User: My starting design is a nanobody against a dinitrogenase iron-molybdenum cofactor biosynthesis domain-containing protein from Thermococcaceae. How does it sit on the target?

Target: MHIVVATTRGGLDDFVSQHFGRAQTFTVVDVDESGNITDVRVVPNPAHSAPRAAGIQAAQFCIDNGANAVIAGTFGPNASQVLQTAGIKFISVPPMMTVEQAIKTFLHEEL

Nanobody: DVQLVESGGGLVQPGGSLRLSCAASESIAGIIQLAWYRQGPGEQRELVAVITSGGRTNYADSVKGRFTISRDNAKNMVYLLMSNLRPEDTAVYYCNRFLATPWGQGTQVTVSS

Advisor: Structures and outcomes here are all computed, with no experiment to confirm them. Numbering is sequential along each chain.

In the binder's CDR1, Q33 hydrogen-bonds to the backbone of target M96 and T98, while I32 leans against a helix. From CDR2, V50, T52, R56 and N58 gather around target F15, and R56 forms a salt bridge with target D14. Framework L47 and CDR3 F98 both meet target M96.

User: Binder N58 lies against target F15 and M96, and binder L99 grazes target P94 and M97. What does N58T+L99I do to binding?

Advisor: Predicted binding becomes weaker than for the starting design, our baseline. The variant cannot be placed reliably, so its contacts are unknown. Both new side chains branch close to the backbone, which may fit poorly.

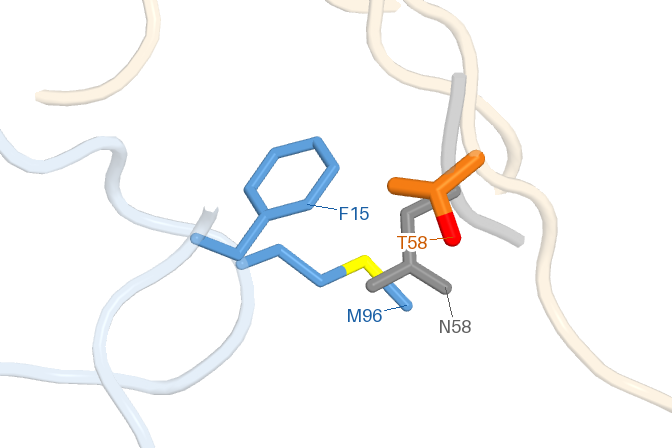
N58T beside target F15 and M96, with the old side chain gray, the new one orange and target residues blue. The close-ups each come from a single predicted structure, whose polar contacts are dashed; some don't hold up in repeat predictions, and the text doesn't count them.

User: Binder Q33 hydrogen-bonds to target M96 and T98, and binder R56 pairs with target D14. Would you expect Q33T+R56D to loosen the hold?

Advisor: Yes, the predicted hold loosens greatly, with no dependable docking. Threonine is probably too short for glutamine's bonds, and aspartate could repel target D14.

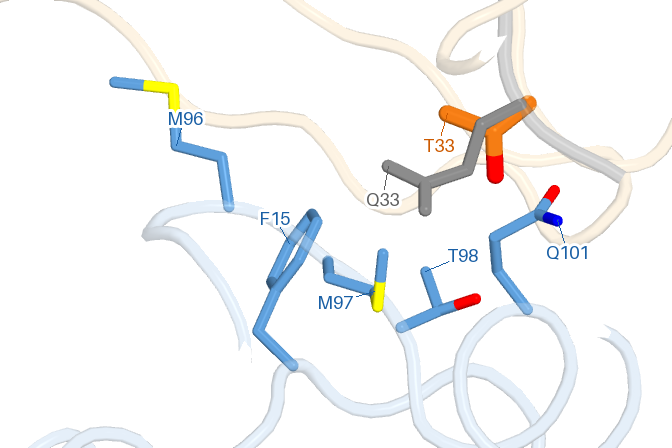
Q33T, overlaid on the earlier pose, near target M96, M97 and T98.

User: Binder N58 contacts target F15 and M96, and binder Y59 just brushes that methionine. Should we expect N58E+Y59Q to improve the binder?

Advisor: No, expect no meaningful change. Both replacements keep the old contacts, suggesting that these positions tolerate some polar alternatives.

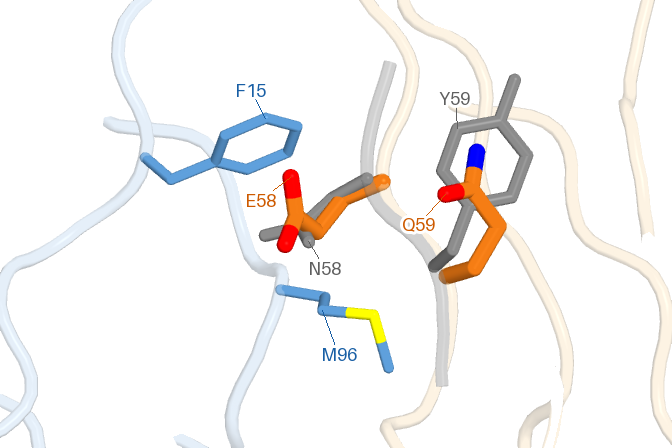
N58E+Y59Q with target F15 and M96.

User: Binder S53 has no steady partner, and Y59 only skims target M96. Could S53R+Y59Q give a tighter hold?

Advisor: No, the modelled hold stays similar. R53 gains a salt bridge with target E100, but the cost of drawing charges away from water may offset it.

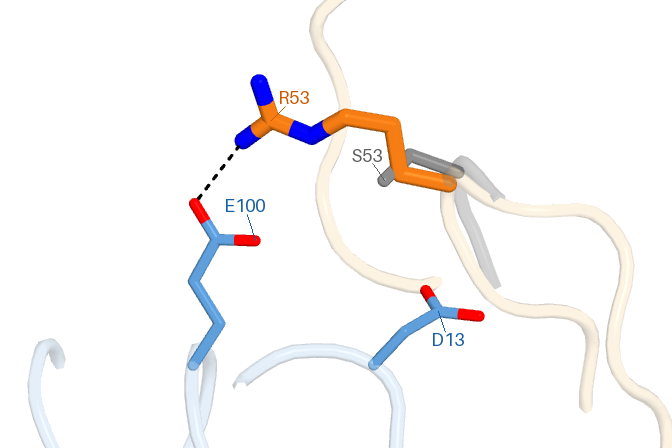
S53R with target D13 and E100.

User: Binder R56 bridges to target D14, while binder F98 rests on target M96 and M97. What follows from R56Y+F98E?

Advisor: Binding is predicted to become much weaker, and no clear arrangement emerges. Tyrosine cannot keep the salt bridge, and glutamate would put a charge against two nonpolar methionines. Either could be costly.

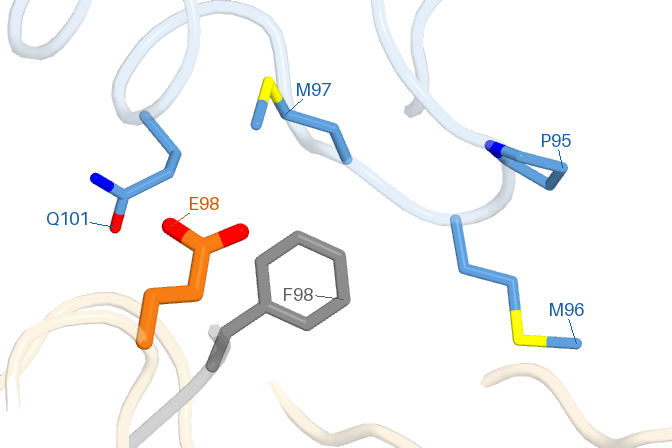
F98E, superimposed on the earlier pose, beside target M96 and M97.

User: Would R56T+F98I, replacing those same partners of target D14 and the methionines, loosen the hold?

Advisor: Yes, the computed hold is far looser, and the placement is uncertain. Isoleucine stays hydrophobic but lacks the broad ring, although losing arginine could also account for the decline.

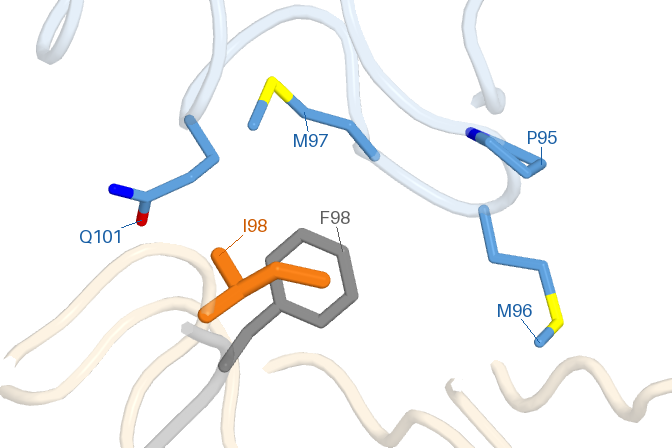
F98I near target P95, M96 and M97.

User: With binder S53 lacking a stable contact and F98 covering the target's methionines, should S53F+F98L bring an improvement?

Advisor: No, expect a steep decline, with no trustworthy pose. R56 is retained here, which hints that the ring at 98 matters, though a bulky F53 might interfere too.

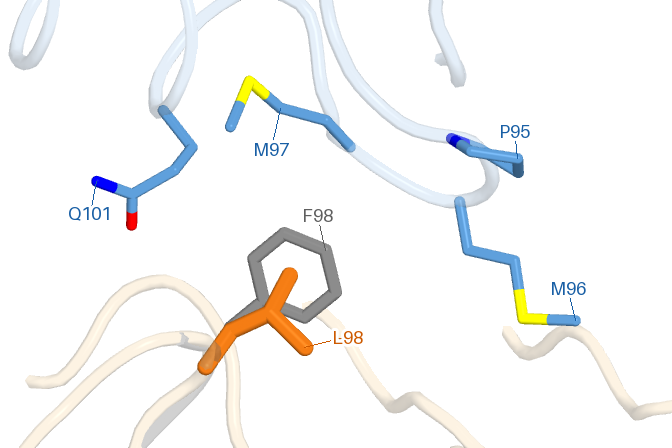
F98L, laid over the earlier pose, with target M96 and M97.

User: Binder I32 sits against target E100, Q101 and K104, and binder L99 lightly meets target P94 and M97. Could I32L+L99E tighten the hold?

Advisor: No, a looser hold is predicted, and the contacts are unresolved. Leucine may fit the helix less well, or glutamate may be unwelcome beside nonpolar residues.

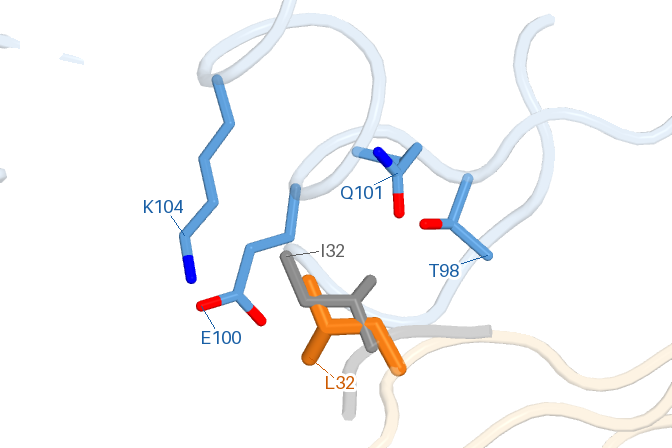
I32L with target E100, Q101 and K104.

User: Binder T52 touches target F15 and T98, while binder Y59 grazes target M96. How does T52S+Y59Q affect binding?

Advisor: Predicted binding becomes stronger, and this variant becomes the baseline. S52 hydrogen-bonds to target D13, while Q59 remains marginal. Shedding threonine's methyl group may let the hydroxyl turn toward the aspartate, though T52S is not tested alone.

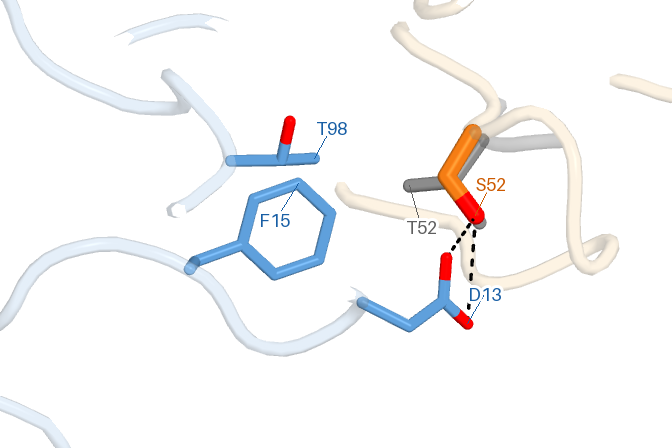
T52S among target D13, F15 and T98.

User: Binder S52 now bonds to target D13, and binder T57 brushes target F15. Would you expect S52N+T57S to weaken the grip?

Advisor: Yes, the predicted grip weakens sharply, leaving no reliable placement. Asparagine may be too large for serine's niche, and the change at 57 could alter the local backbone.

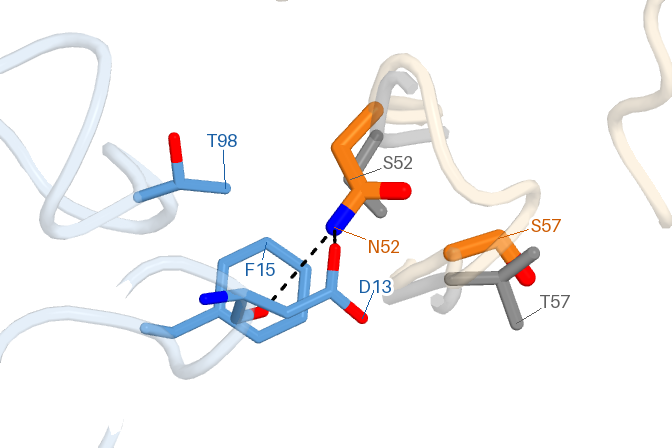
S52N+T57S near target D13, F15 and T98.

User: Binder Q33 bonds to the target backbone at M96 and T98, and binder G54 just reaches target D13. Should Q33V+G54F improve things?

Advisor: No, expect a large decline. The binding geometry is unsettled, but valine's side chain cannot form hydrogen bonds, a plausible cause that cannot be separated from the added ring.

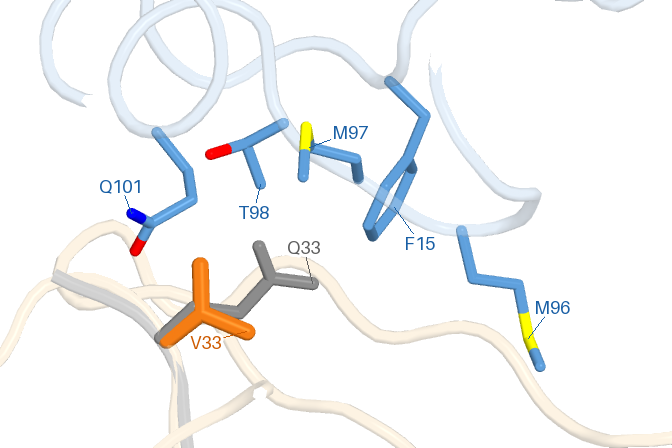
Q33V, placed on the earlier pose, with target M96, M97 and T98.

User: Binder Q33 makes those backbone bonds, and L99 now rests against target P94. Could Q33A+L99D strengthen the hold?

Advisor: No, the modelled hold is much looser, without a convincing pose. Alanine removes the bonding amide and aspartate brings charge beside a proline ring, so both may contribute.

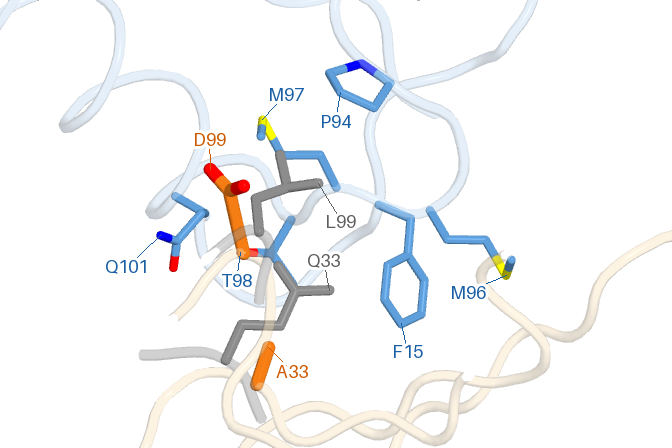
Q33A+L99D with target P94, M96 and T98.

User: Binder N58 still lies on target F15 and M96, while binder A100 has no lasting contact. What is the consequence of N58E+A100G?

Advisor: Binding is predicted to strengthen, and both substitutions join the baseline. E58 meets the same partners, and G100 has no steady one, so the contacts do not explain the gain. N58E also appears in the earlier neutral pair, so G100 or the changed background may matter.

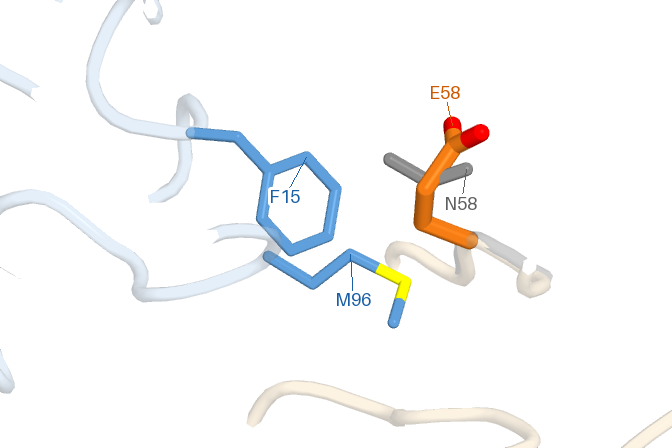
N58E beside target F15 and M96.

User: Binder Q33 bonds to target M96 and T98, and binder R56 engages target D13, D14 and F15. Would Q33E+R56K loosen the hold?

Advisor: Yes, the computed hold loosens greatly, and no pose is dependable. These conservative swaps may remove essential chemistry: glutamate cannot donate a hydrogen bond as glutamine does, and lysine keeps arginine's charge without its flat guanidinium group.

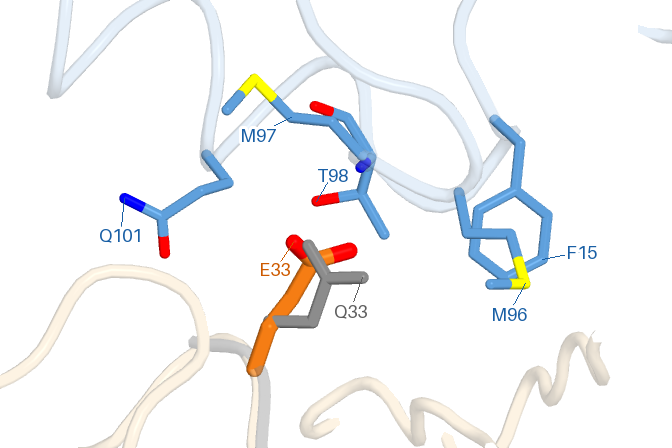
Q33E, overlaid on the earlier pose, beside target M96 and T98.

User: Binder S53 now skims target D13 and E100, and binder G54 grazes that aspartate. Should we expect improvement from S53R+G54Y?

Advisor: Yes, improvement is expected, and the pair is carried into the baseline. R53 forms a salt bridge with target E100, and Y54 lies against target D13. That bridge brings no net gain in S53R+Y59Q, so the added tyrosine surface may help, alone or together with it.

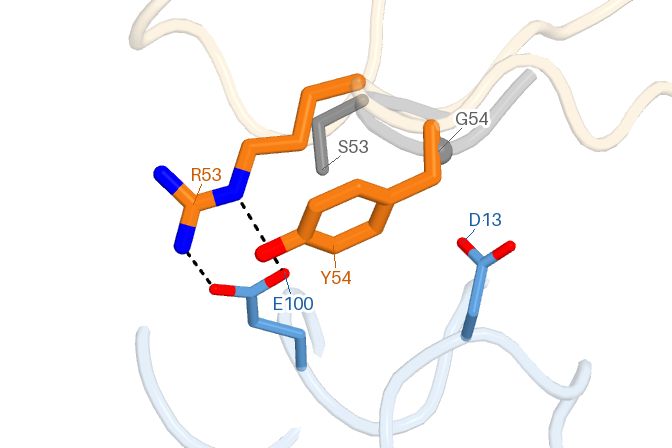
S53R+G54Y with target D13 and E100.

User: Binder R53 pairs with target E100, and binder E58 contacts target F15 and M96. Could R53K+E58W give a firmer hold?

Advisor: No, the predicted hold is looser. K53 keeps the bridge and W58 keeps both partners, but binder F98 loses a contact with target P94. The bulky tryptophan may shift the binder, though lysine could also play a part.

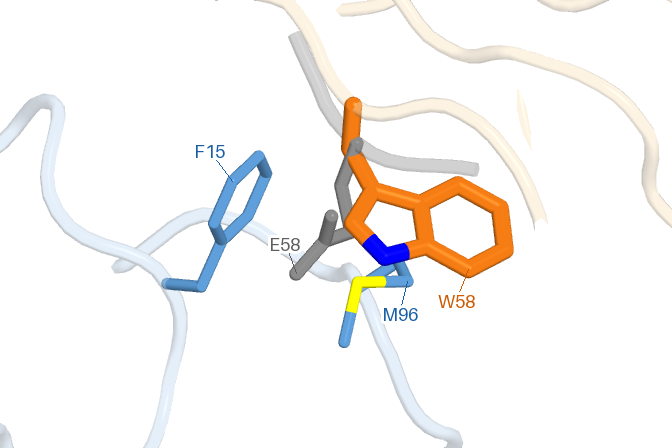
E58W next to target F15 and M96.

User: Binder Y54 rests on target D13, and binder Q59 brushes target M96. What happens with Y54G+Q59Y, which restores both starting residues?

Advisor: Modelled binding becomes weaker. G54 makes a backbone hydrogen bond to target D13, and Y59 stays peripheral. That bond may not compensate for the lost ring, although the two reversions are not separated.

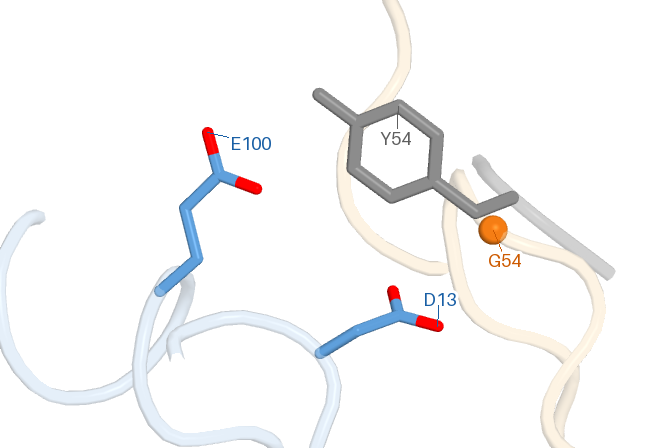
Y54G near target D13 and E100.

User: Binder R56 meets target D14 and F15 but lies near the target's positive R9, and binder L99 contacts target P94 and M97. Would you expect R56D+L99V to loosen the hold?

Advisor: Yes, the predicted hold is far looser, with no settled placement. Any relief of repulsion from target R9 is probably outweighed by facing target D14 with another acid, or by valine's shorter reach.

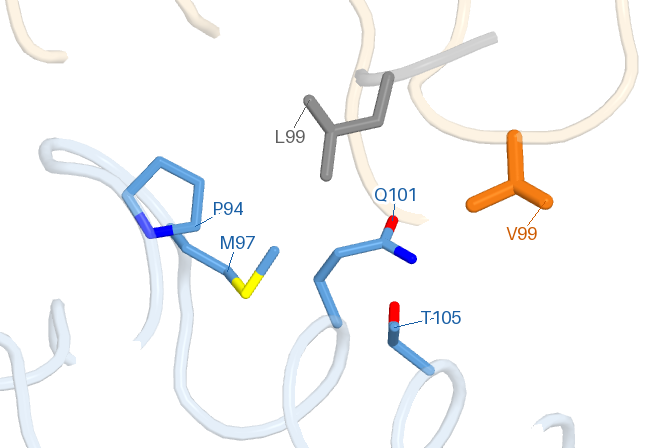
L99V, superimposed on the earlier pose, with target P94 and M97.

User: Which design is best overall?

Advisor: The baseline carrying T52S+S53R+G54Y+N58E+Y59Q+A100G. It is predicted to bind far better than the start, and its interface is modelled with confidence.

Final sequence: DVQLVESGGGLVQPGGSLRLSCAASESIAGIIQLAWYRQGPGEQRELVAVISRYGRTEQADSVKGRFTISRDNAKNMVYLLMSNLRPEDTAVYYCNRFLGTPWGQGTQVTVSS

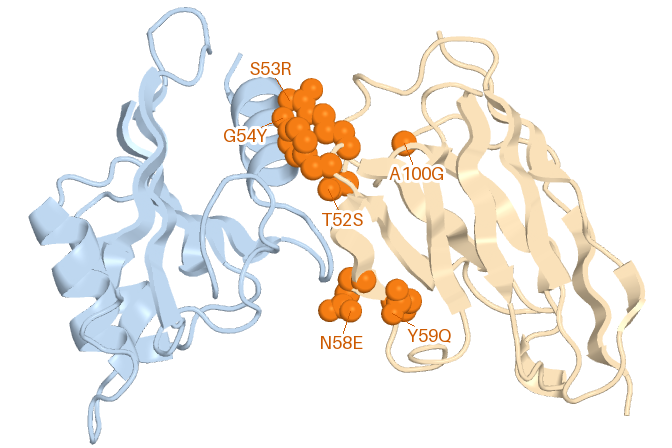
The whole final complex, with the target pale blue, the binder pale orange and side chains that differ from the start as orange spheres.

User: What does this target want from a binder?

Advisor: The predictions favor a glutamine at binder position 33 to bond with the target backbone at M96 and T98, an arginine at 56 to pair with target D14, and an aromatic ring at 98 over target P94, M96 and M97. Every variant replacing one of these fares much worse, though always alongside a second substitution.

Nonpolar side chains surround that core: binder L47 and V50 cover the target patch formed by F15 and M96, binder L99 meets target P94 and M97, and binder I32 lies along the helix.

In CDR2, the favored combination is a small hydroxyl at 52 and a tyrosine at 54, both facing target D13, with an arginine at 53 reaching target E100. Position 58 accepts asparagine or glutamate, while 59 and 100 make little or no direct contact.

The predictions argue against shortening Q33 or L99, putting acids at binder positions 33, 56, 98 or 99, and using asparagine at 52 or tryptophan at 58. Even similar side chains, such as lysine for R56 or leaver-smaller leucine for F98, appear only in variants predicted to bind much more weakly.